# Nanobody design against a YlzJ-like protein

The target was a YlzJ-like protein from Bacillota.

Target sequence: MKFKYYNDTGRTVYIHPATFIHGCKGDETPIQPLEERLLILPEGTFPWVKMWDYGEERGLQILVSPTVD

Starting nanobody (VHH), numbered sequentially along the chain: QVQLVESGGGLVQPGGSLRLSCVDSRSISDAIFMNWYRQAPGKERELVAALYSDGGSDYADSVKGRFTISRDNAKNTVYLQMRDLKPEDTAVYYCNLLRREDKYDYPWGQGTQVTVSS

All structures and binding effects here were computed predictions, and experiments might show something different.

## Round 1: F33W

F33W enlarged a CDR1 ring that lay against target I15, H16, P17 and Q61 in the starting design, the first template. Introducing it brought a large decline in predicted binding, and the template stayed unchanged.

The variant could not be placed reliably on the target, so its contacts were unknown. The indole was probably too bulky for the space the phenyl ring had filled.

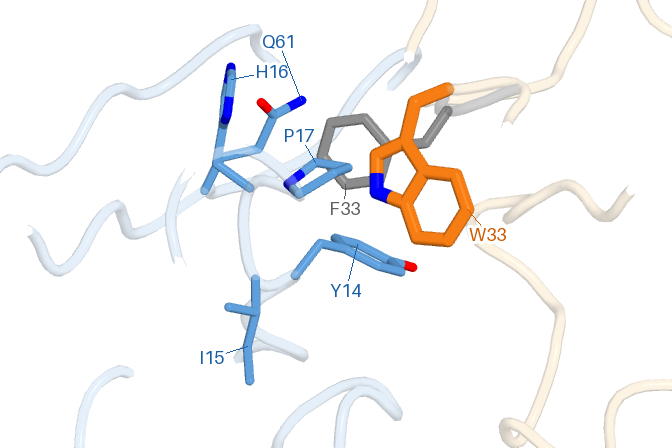
F33W laid onto the template's pose, with the old side chain gray, the new one orange, and target Y14, I15, H16, P17 and Q61 blue. Each close-up shows one of several predicted models, with close polar atoms joined by dashes; the text goes by what most predictions agree on, which may be fewer bonds.

## Round 2: I32G and Y52D

I32G removed a CDR1 side chain that touched target Y14 and R58, while Y52D put an acid in place of a CDR2 ring resting on target H16 and P17. With both in place, the binder was predicted to bind far worse, and neither was kept.

No dependable complex emerged. Both mutations took away nonpolar surface, and aspartate may have been costly to bury, but their effects could not be separated.

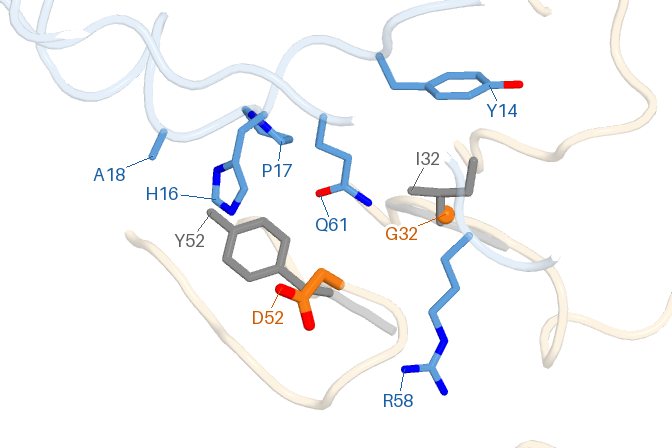
I32G and Y52D laid onto the template's pose, with target Y14, H16, P17, A18, R58 and Q61.

## Round 3: K103R and D105G

K103R and D105G both fell in CDR3, where K103 made a backbone hydrogen bond to target Q32 and D105 had no lasting target contact. Of the template and this variant, the better predicted binder was the variant, which became the new template.

R103 kept the backbone bond and added a side-chain hydrogen bond to target Q32, while G105 grazed target T29 and P30. Arginine's reach may have helped, as may glycine's flexibility or the removal of an acid facing an acidic target. Neither mutation could be credited alone.

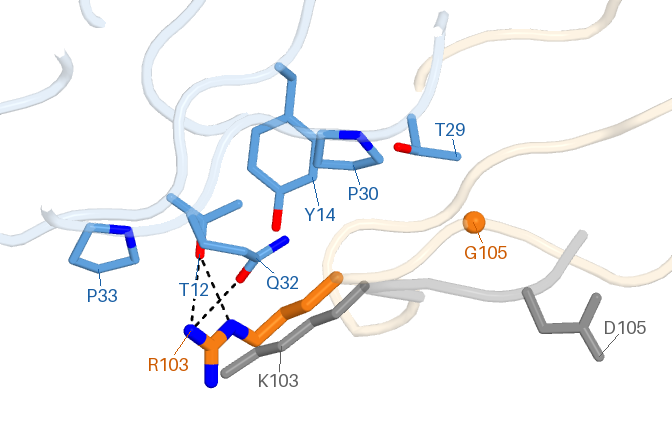
K103R and D105G with target T12, Y14, T29, P30, Q32 and P33.

## Round 4: N35Y and D102N

N35Y enlarged a CDR1 residue that sat against target P17, and D102N neutralized a CDR3 residue that only brushed target Y14 and P30. The variant was expected to bind much less tightly than the template and was dropped.

Its position on the target was uncertain. A tyrosine crowding target P17 seemed the likelier cause, although a cost from D102N could not be excluded.

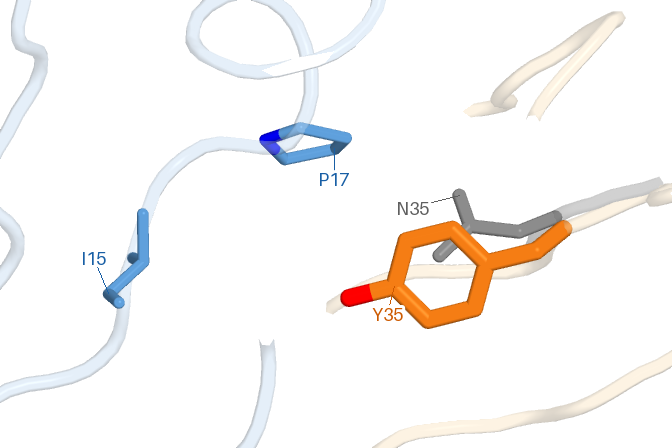
N35Y with target I15 and P17.

## Round 5: A50Y and L98F

A50Y altered a CDR2 contact with target P17, and L98F a CDR3 contact with target Y14 and P30. Introducing the two rings gave a steep fall in predicted binding, so the template stood.

The prediction offered no trustworthy arrangement of the two proteins. Both original side chains already reached the target, so either larger replacement might have held the surfaces apart.

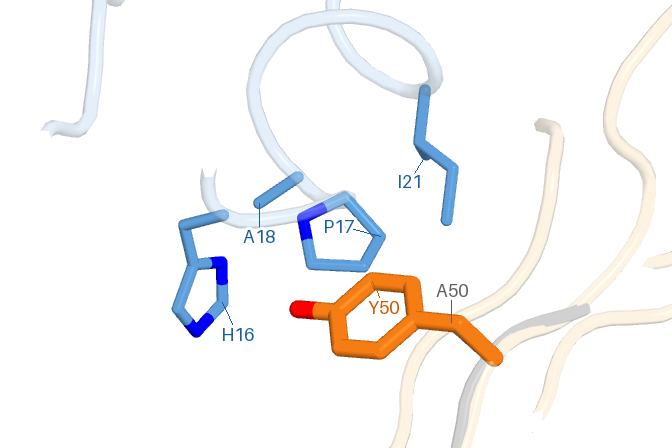
A50Y laid onto the template's pose, with target H16, P17, A18 and I21.

## Round 6: R100L

R100L replaced a CDR3 arginine that lay along target Y14, E56 and G59. It had formed a salt bridge with target E56 and a hydrogen bond to that residue's backbone, while its own backbone bonded to target Y14. With leucine in place, the binder was predicted to bind better, and R100L joined K103R and D105G in the template.

L100 kept the backbone bond and settled against target Y14, E57, R58 and G59. The links to target E56 disappeared, as did binder S53's hydrogen bond to target R58 and binder L98's contact with target Y14. Nonpolar packing against the tyrosine ring and the adjacent residues was apparently worth more than the salt bridge, perhaps because charged groups must shed water to pair.

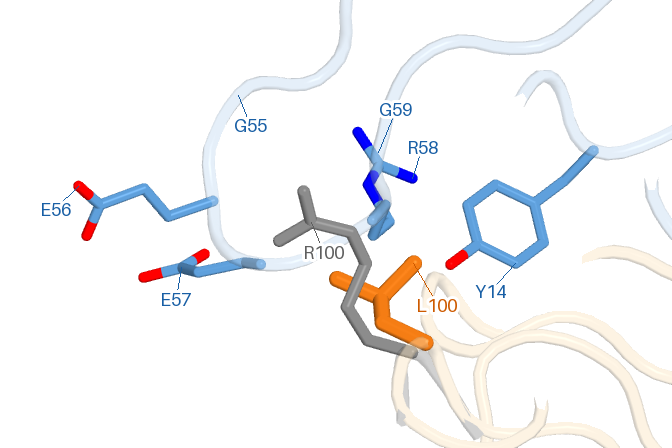
R100L with target Y14, G55, E56, E57, R58 and G59.

## Round 7: I32Y

I32Y put an aromatic ring at the CDR1 position touching target Y14 and R58. Between template and variant, the prediction favored the template by a wide margin, and it was retained.

The variant had no reliable binding geometry. Together with round 2, this suggested a preference for a medium-sized aliphatic side chain, although glycine had not been tested alone.

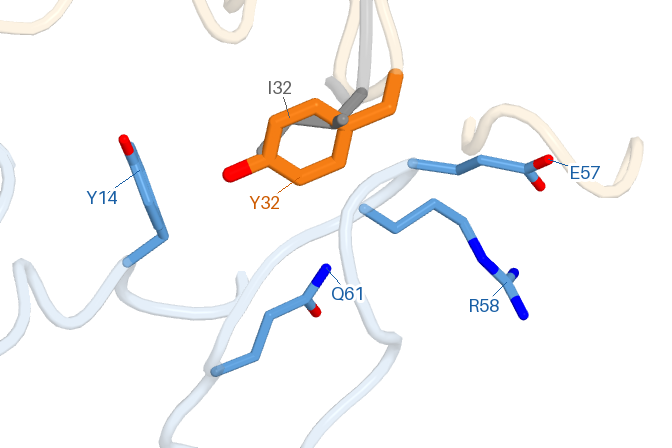
I32Y laid onto the template's pose, with target Y14, E57, R58 and Q61.

## Round 8: F33L

F33L shrank the CDR1 side chain that now contacted target Y14 as well as I15, H16, P17 and Q61. The variant was expected to bind far more weakly than the template and was set aside.

Its contacts could not be assigned with confidence. Since both the larger tryptophan and the smaller leucine fared badly, the site seemed to need phenylalanine's size and flat shape, beyond simple hydrophobicity.

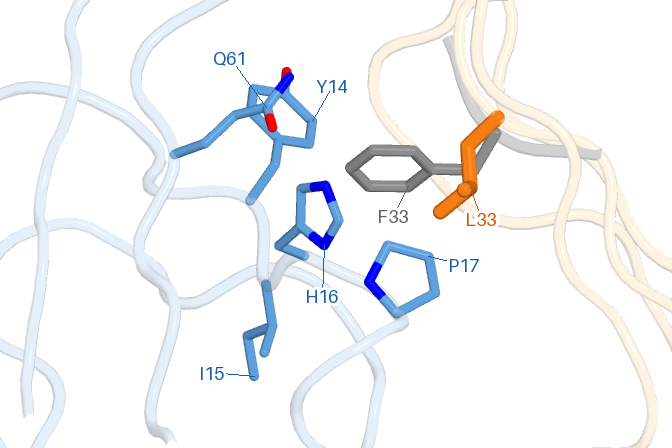
F33L laid onto the template's pose, with target Y14, I15, H16, P17 and Q61.

## Round 9: R99I

R99I exchanged a CDR3 arginine that only skimmed target Y14 for a branched nonpolar residue. Introducing it lowered predicted binding, and it was not carried forward.

I99 made no persistent target contact. Target Y14 lost its contact with binder F33 and regained one with binder L98. The effect was therefore probably indirect, through a shift in how the loop sat.

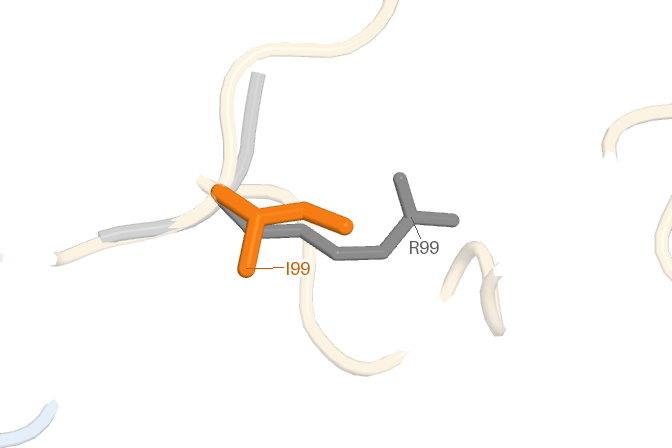
R99I, with no target residue near enough to be drawn.

## Round 10: L100K and Y104N

L100K returned a positive charge to the CDR3 position lying against target Y14, E57, R58 and G59, and Y104N removed a ring from against target Q32. With this pair in place, modelled binding was far worse, and the template was unchanged.

K100 held on to target Y14 and, like the original arginine, formed a salt bridge and a hydrogen bond with target E56 instead of covering E57 to G59. The binder S53 and L98 contacts lost in round 6 returned, while N104 only grazed target T29 and Q32. Reduced packing at either mutated position could have explained the decline.

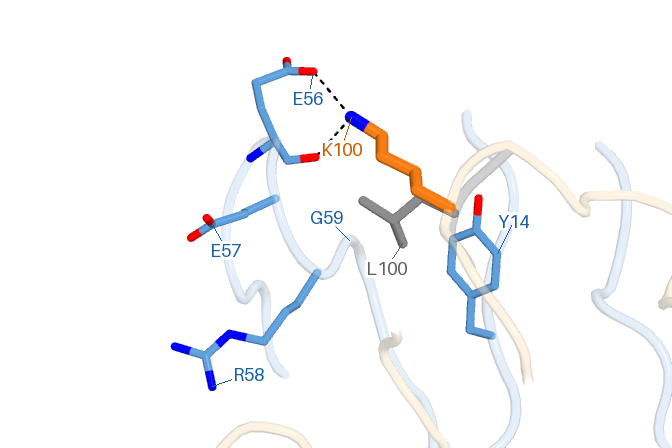
L100K with target Y14, E56, E57, R58 and G59.

## Round 11: F33L and D58G

F33L again removed the ring from target Y14 to P17 and Q61, this time with D58G, which deleted a CDR2 side chain touching target I21. Of the two designs, the template was by far the better predicted binder and remained in use.

No credible complex was obtained. F33L alone had been enough for such a loss, so the round said little about D58G beyond its failure to compensate.

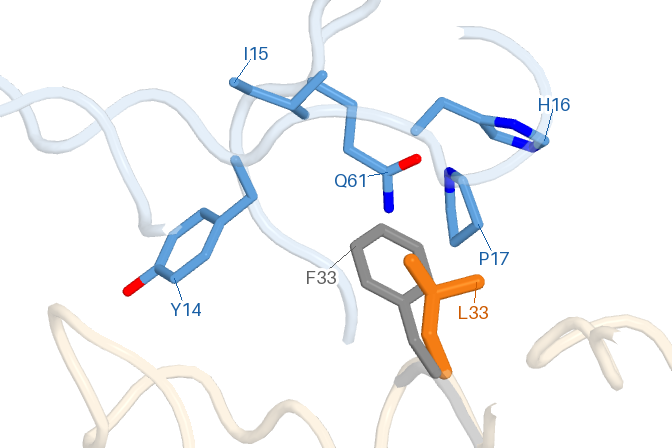
F33L laid onto the template's pose, with target Y14, I15, H16, P17 and Q61.

## Round 12: Y52T

Y52T shortened the CDR2 residue resting on target H16 and P17. The variant was expected to bind about as well as the template and did not replace it.

T52 still touched both target residues. Binder D58 gained a hydrogen bond to target H22, while binder N35 lost contact with target P17. These changes may have offset each other, and a ring did not appear essential here.

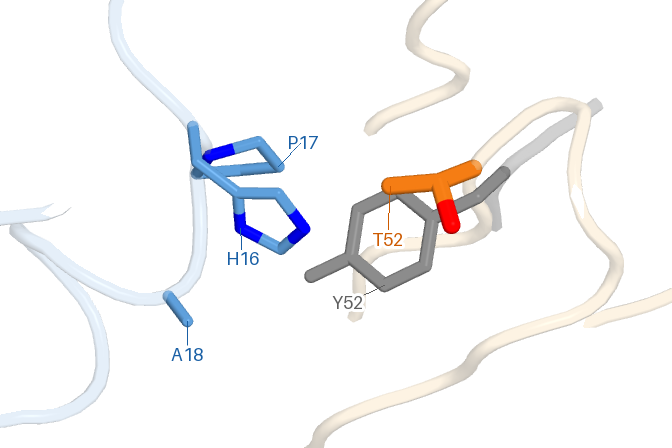
Y52T with target H16, P17 and A18.

## Round 13: N35V and L100A

N35V made a CDR1 contact with target P17 nonpolar, and L100A trimmed the side chain covering target Y14, E57, R58 and G59. Introducing both produced a large drop in predicted binding, and neither was adopted.

V35 still met target P17, but A100 retained only its backbone bond to target Y14, and binder F33 lost touch with that tyrosine. A new salt bridge from binder R45 to target E28 and the returning binder S53 and L98 contacts did not make up the difference. The missing leucine surface was the most visible explanation, though N35V may have contributed.

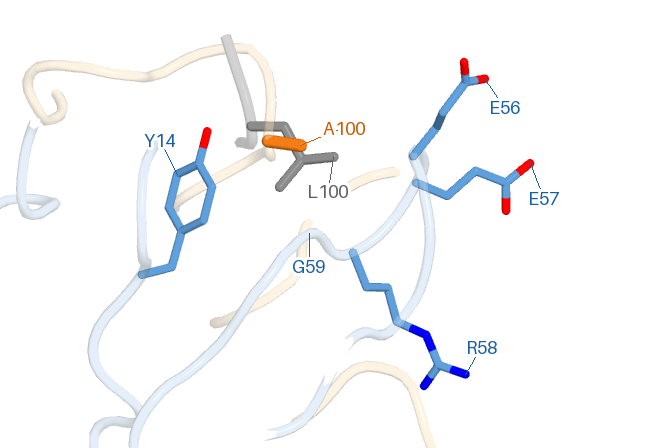
L100A with target Y14, E56, E57, R58 and G59.

## Round 14: R103Y

R103Y replaced a CDR3 arginine that, in this template, hydrogen-bonded to target T12 and through its backbone to target Q32. With tyrosine in place, the binder was predicted to bind about the same, and the template kept R103.

Y103 preserved the backbone bond and leaned against target T12, while binder L100 lost contact with target G59. Packing seemingly stood in for the side-chain hydrogen bond, so a positive charge looked dispensable here.

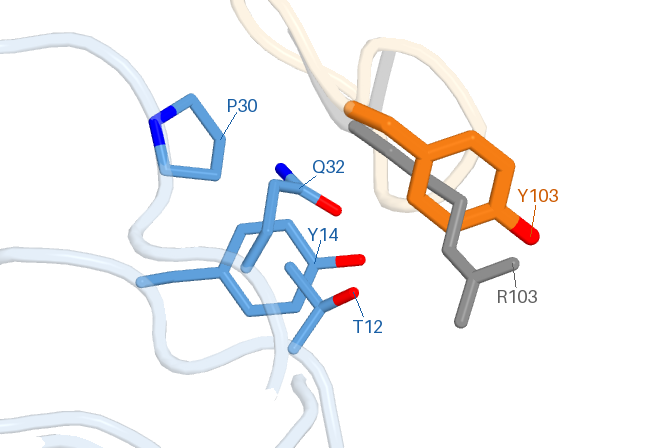
R103Y with target T12, Y14, P30 and Q32.

## Round 15: L100P

L100P placed a compact, rigid residue where leucine had spanned target Y14, E57, R58 and G59. Of template and variant, the better modelled binder was the template, which was kept.

P100 retained the backbone bond to target Y14 but otherwise rested only against target E57. Binder L98 replaced binder F33 in contact with target Y14. As with alanine, a shorter reach probably cost useful packing, and proline may also have constrained the loop.

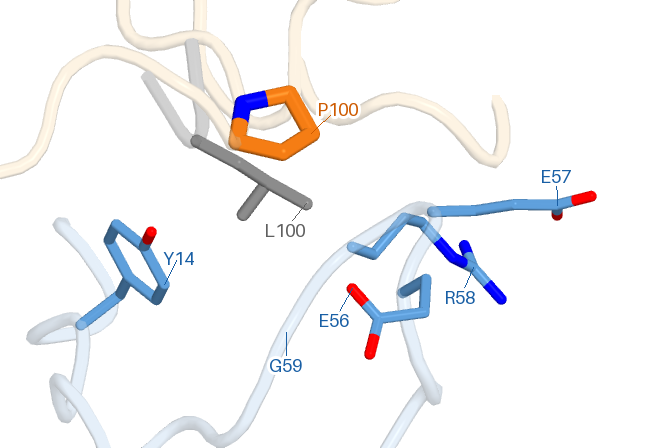
L100P with target Y14, E56, E57, R58 and G59.

## Round 16: Y52H

Y52H put a smaller, more polar ring at the CDR2 contact with target H16 and P17. The variant was expected to bind less tightly than the template and was discarded.

H52 touched target H16 and Y54 and hydrogen-bonded to target Q61, and binder D58 gained contact with target A18. However, H52 no longer covered target P17. Tyrosine and threonine had both done so, suggesting that this contact mattered more than the added hydrogen bond.

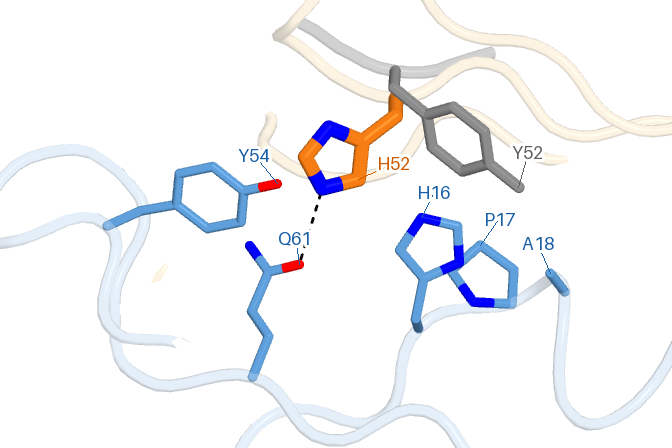
Y52H with target H16, P17, A18, Y54 and Q61.

## Round 17: Y104P

Y104P replaced the CDR3 ring lying against target Q32. Introducing it weakened predicted binding, and the template stood.

P104 had no stable target contact, and neighboring binder R103 lost its backbone bond to target Q32. Proline likely both removed packing and bent the loop away, in keeping with the weakened contact seen for asparagine in round 10.

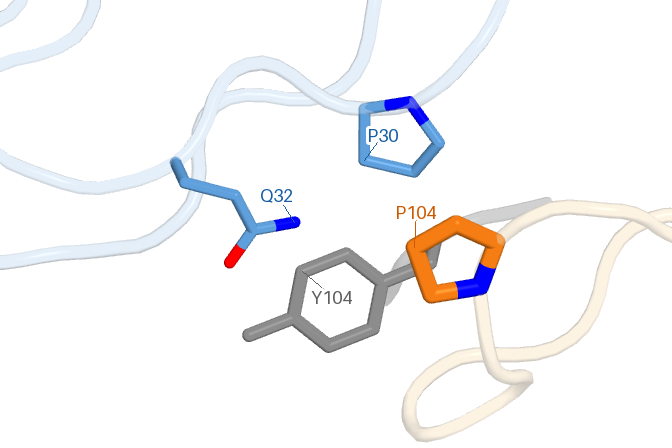
Y104P with target P30 and Q32.

## The best design

The best design was the template from round 6, carrying R100L, K103R and D105G. It was predicted to bind far better than the starting nanobody, with moderate confidence in the modelled interface.

Final sequence: QVQLVESGGGLVQPGGSLRLSCVDSRSISDAIFMNWYRQAPGKERELVAALYSDGGSDYADSVKGRFTISRDNAKNTVYLQMRDLKPEDTAVYYCNLLRLEDRYGYPWGQGTQVTVSS

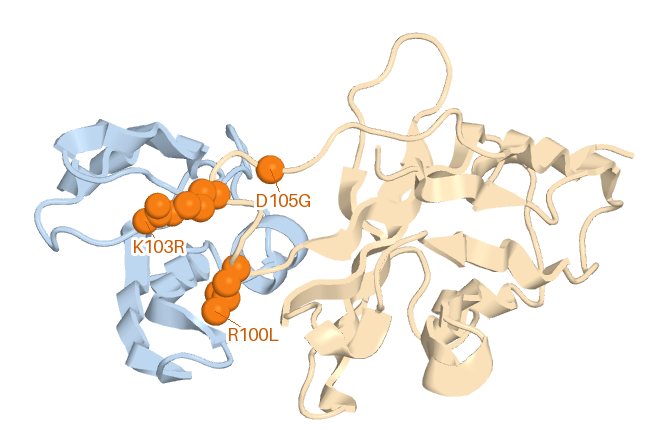
The whole final complex, with the target pale blue, the binder pale orange, and the side chains that differ from the start as orange spheres.

## What this target wanted from a binder

The predictions favored a close fit around target Y14 to P17. On the binder, that meant phenylalanine at 33, isoleucine at 32, and a residue at 52 that covered target P17, such as tyrosine or threonine. Binder N35, L47 and A50 also surrounded that proline. Binder Y37 hydrogen-bonded to target E28 and binder D54 formed a salt bridge with target R58, although neither was varied.

In CDR3, the predictions favored leucine at 100, bonded through its backbone to target Y14 and long enough to cover target E57 to G59. They also favored keeping R99 and holding target Q32 with the ring of Y104 and the backbone of 103, where arginine and tyrosine served about equally. G105 was supported only in combination with K103R.

The binder changes to avoid on these predictions were resizing F33, tyrosine at 32, histidine at 52, isoleucine at 99, and proline at 100 or 104. Paired mutations argued less directly against aromatic rings at 35, 50 and 98, glycine at 32, aspartate at 52, lysine or alanine at 100, and asparagine at 104. Added salt bridges and hydrogen bonds seldom appeared to repay the loss of well-fitted packing.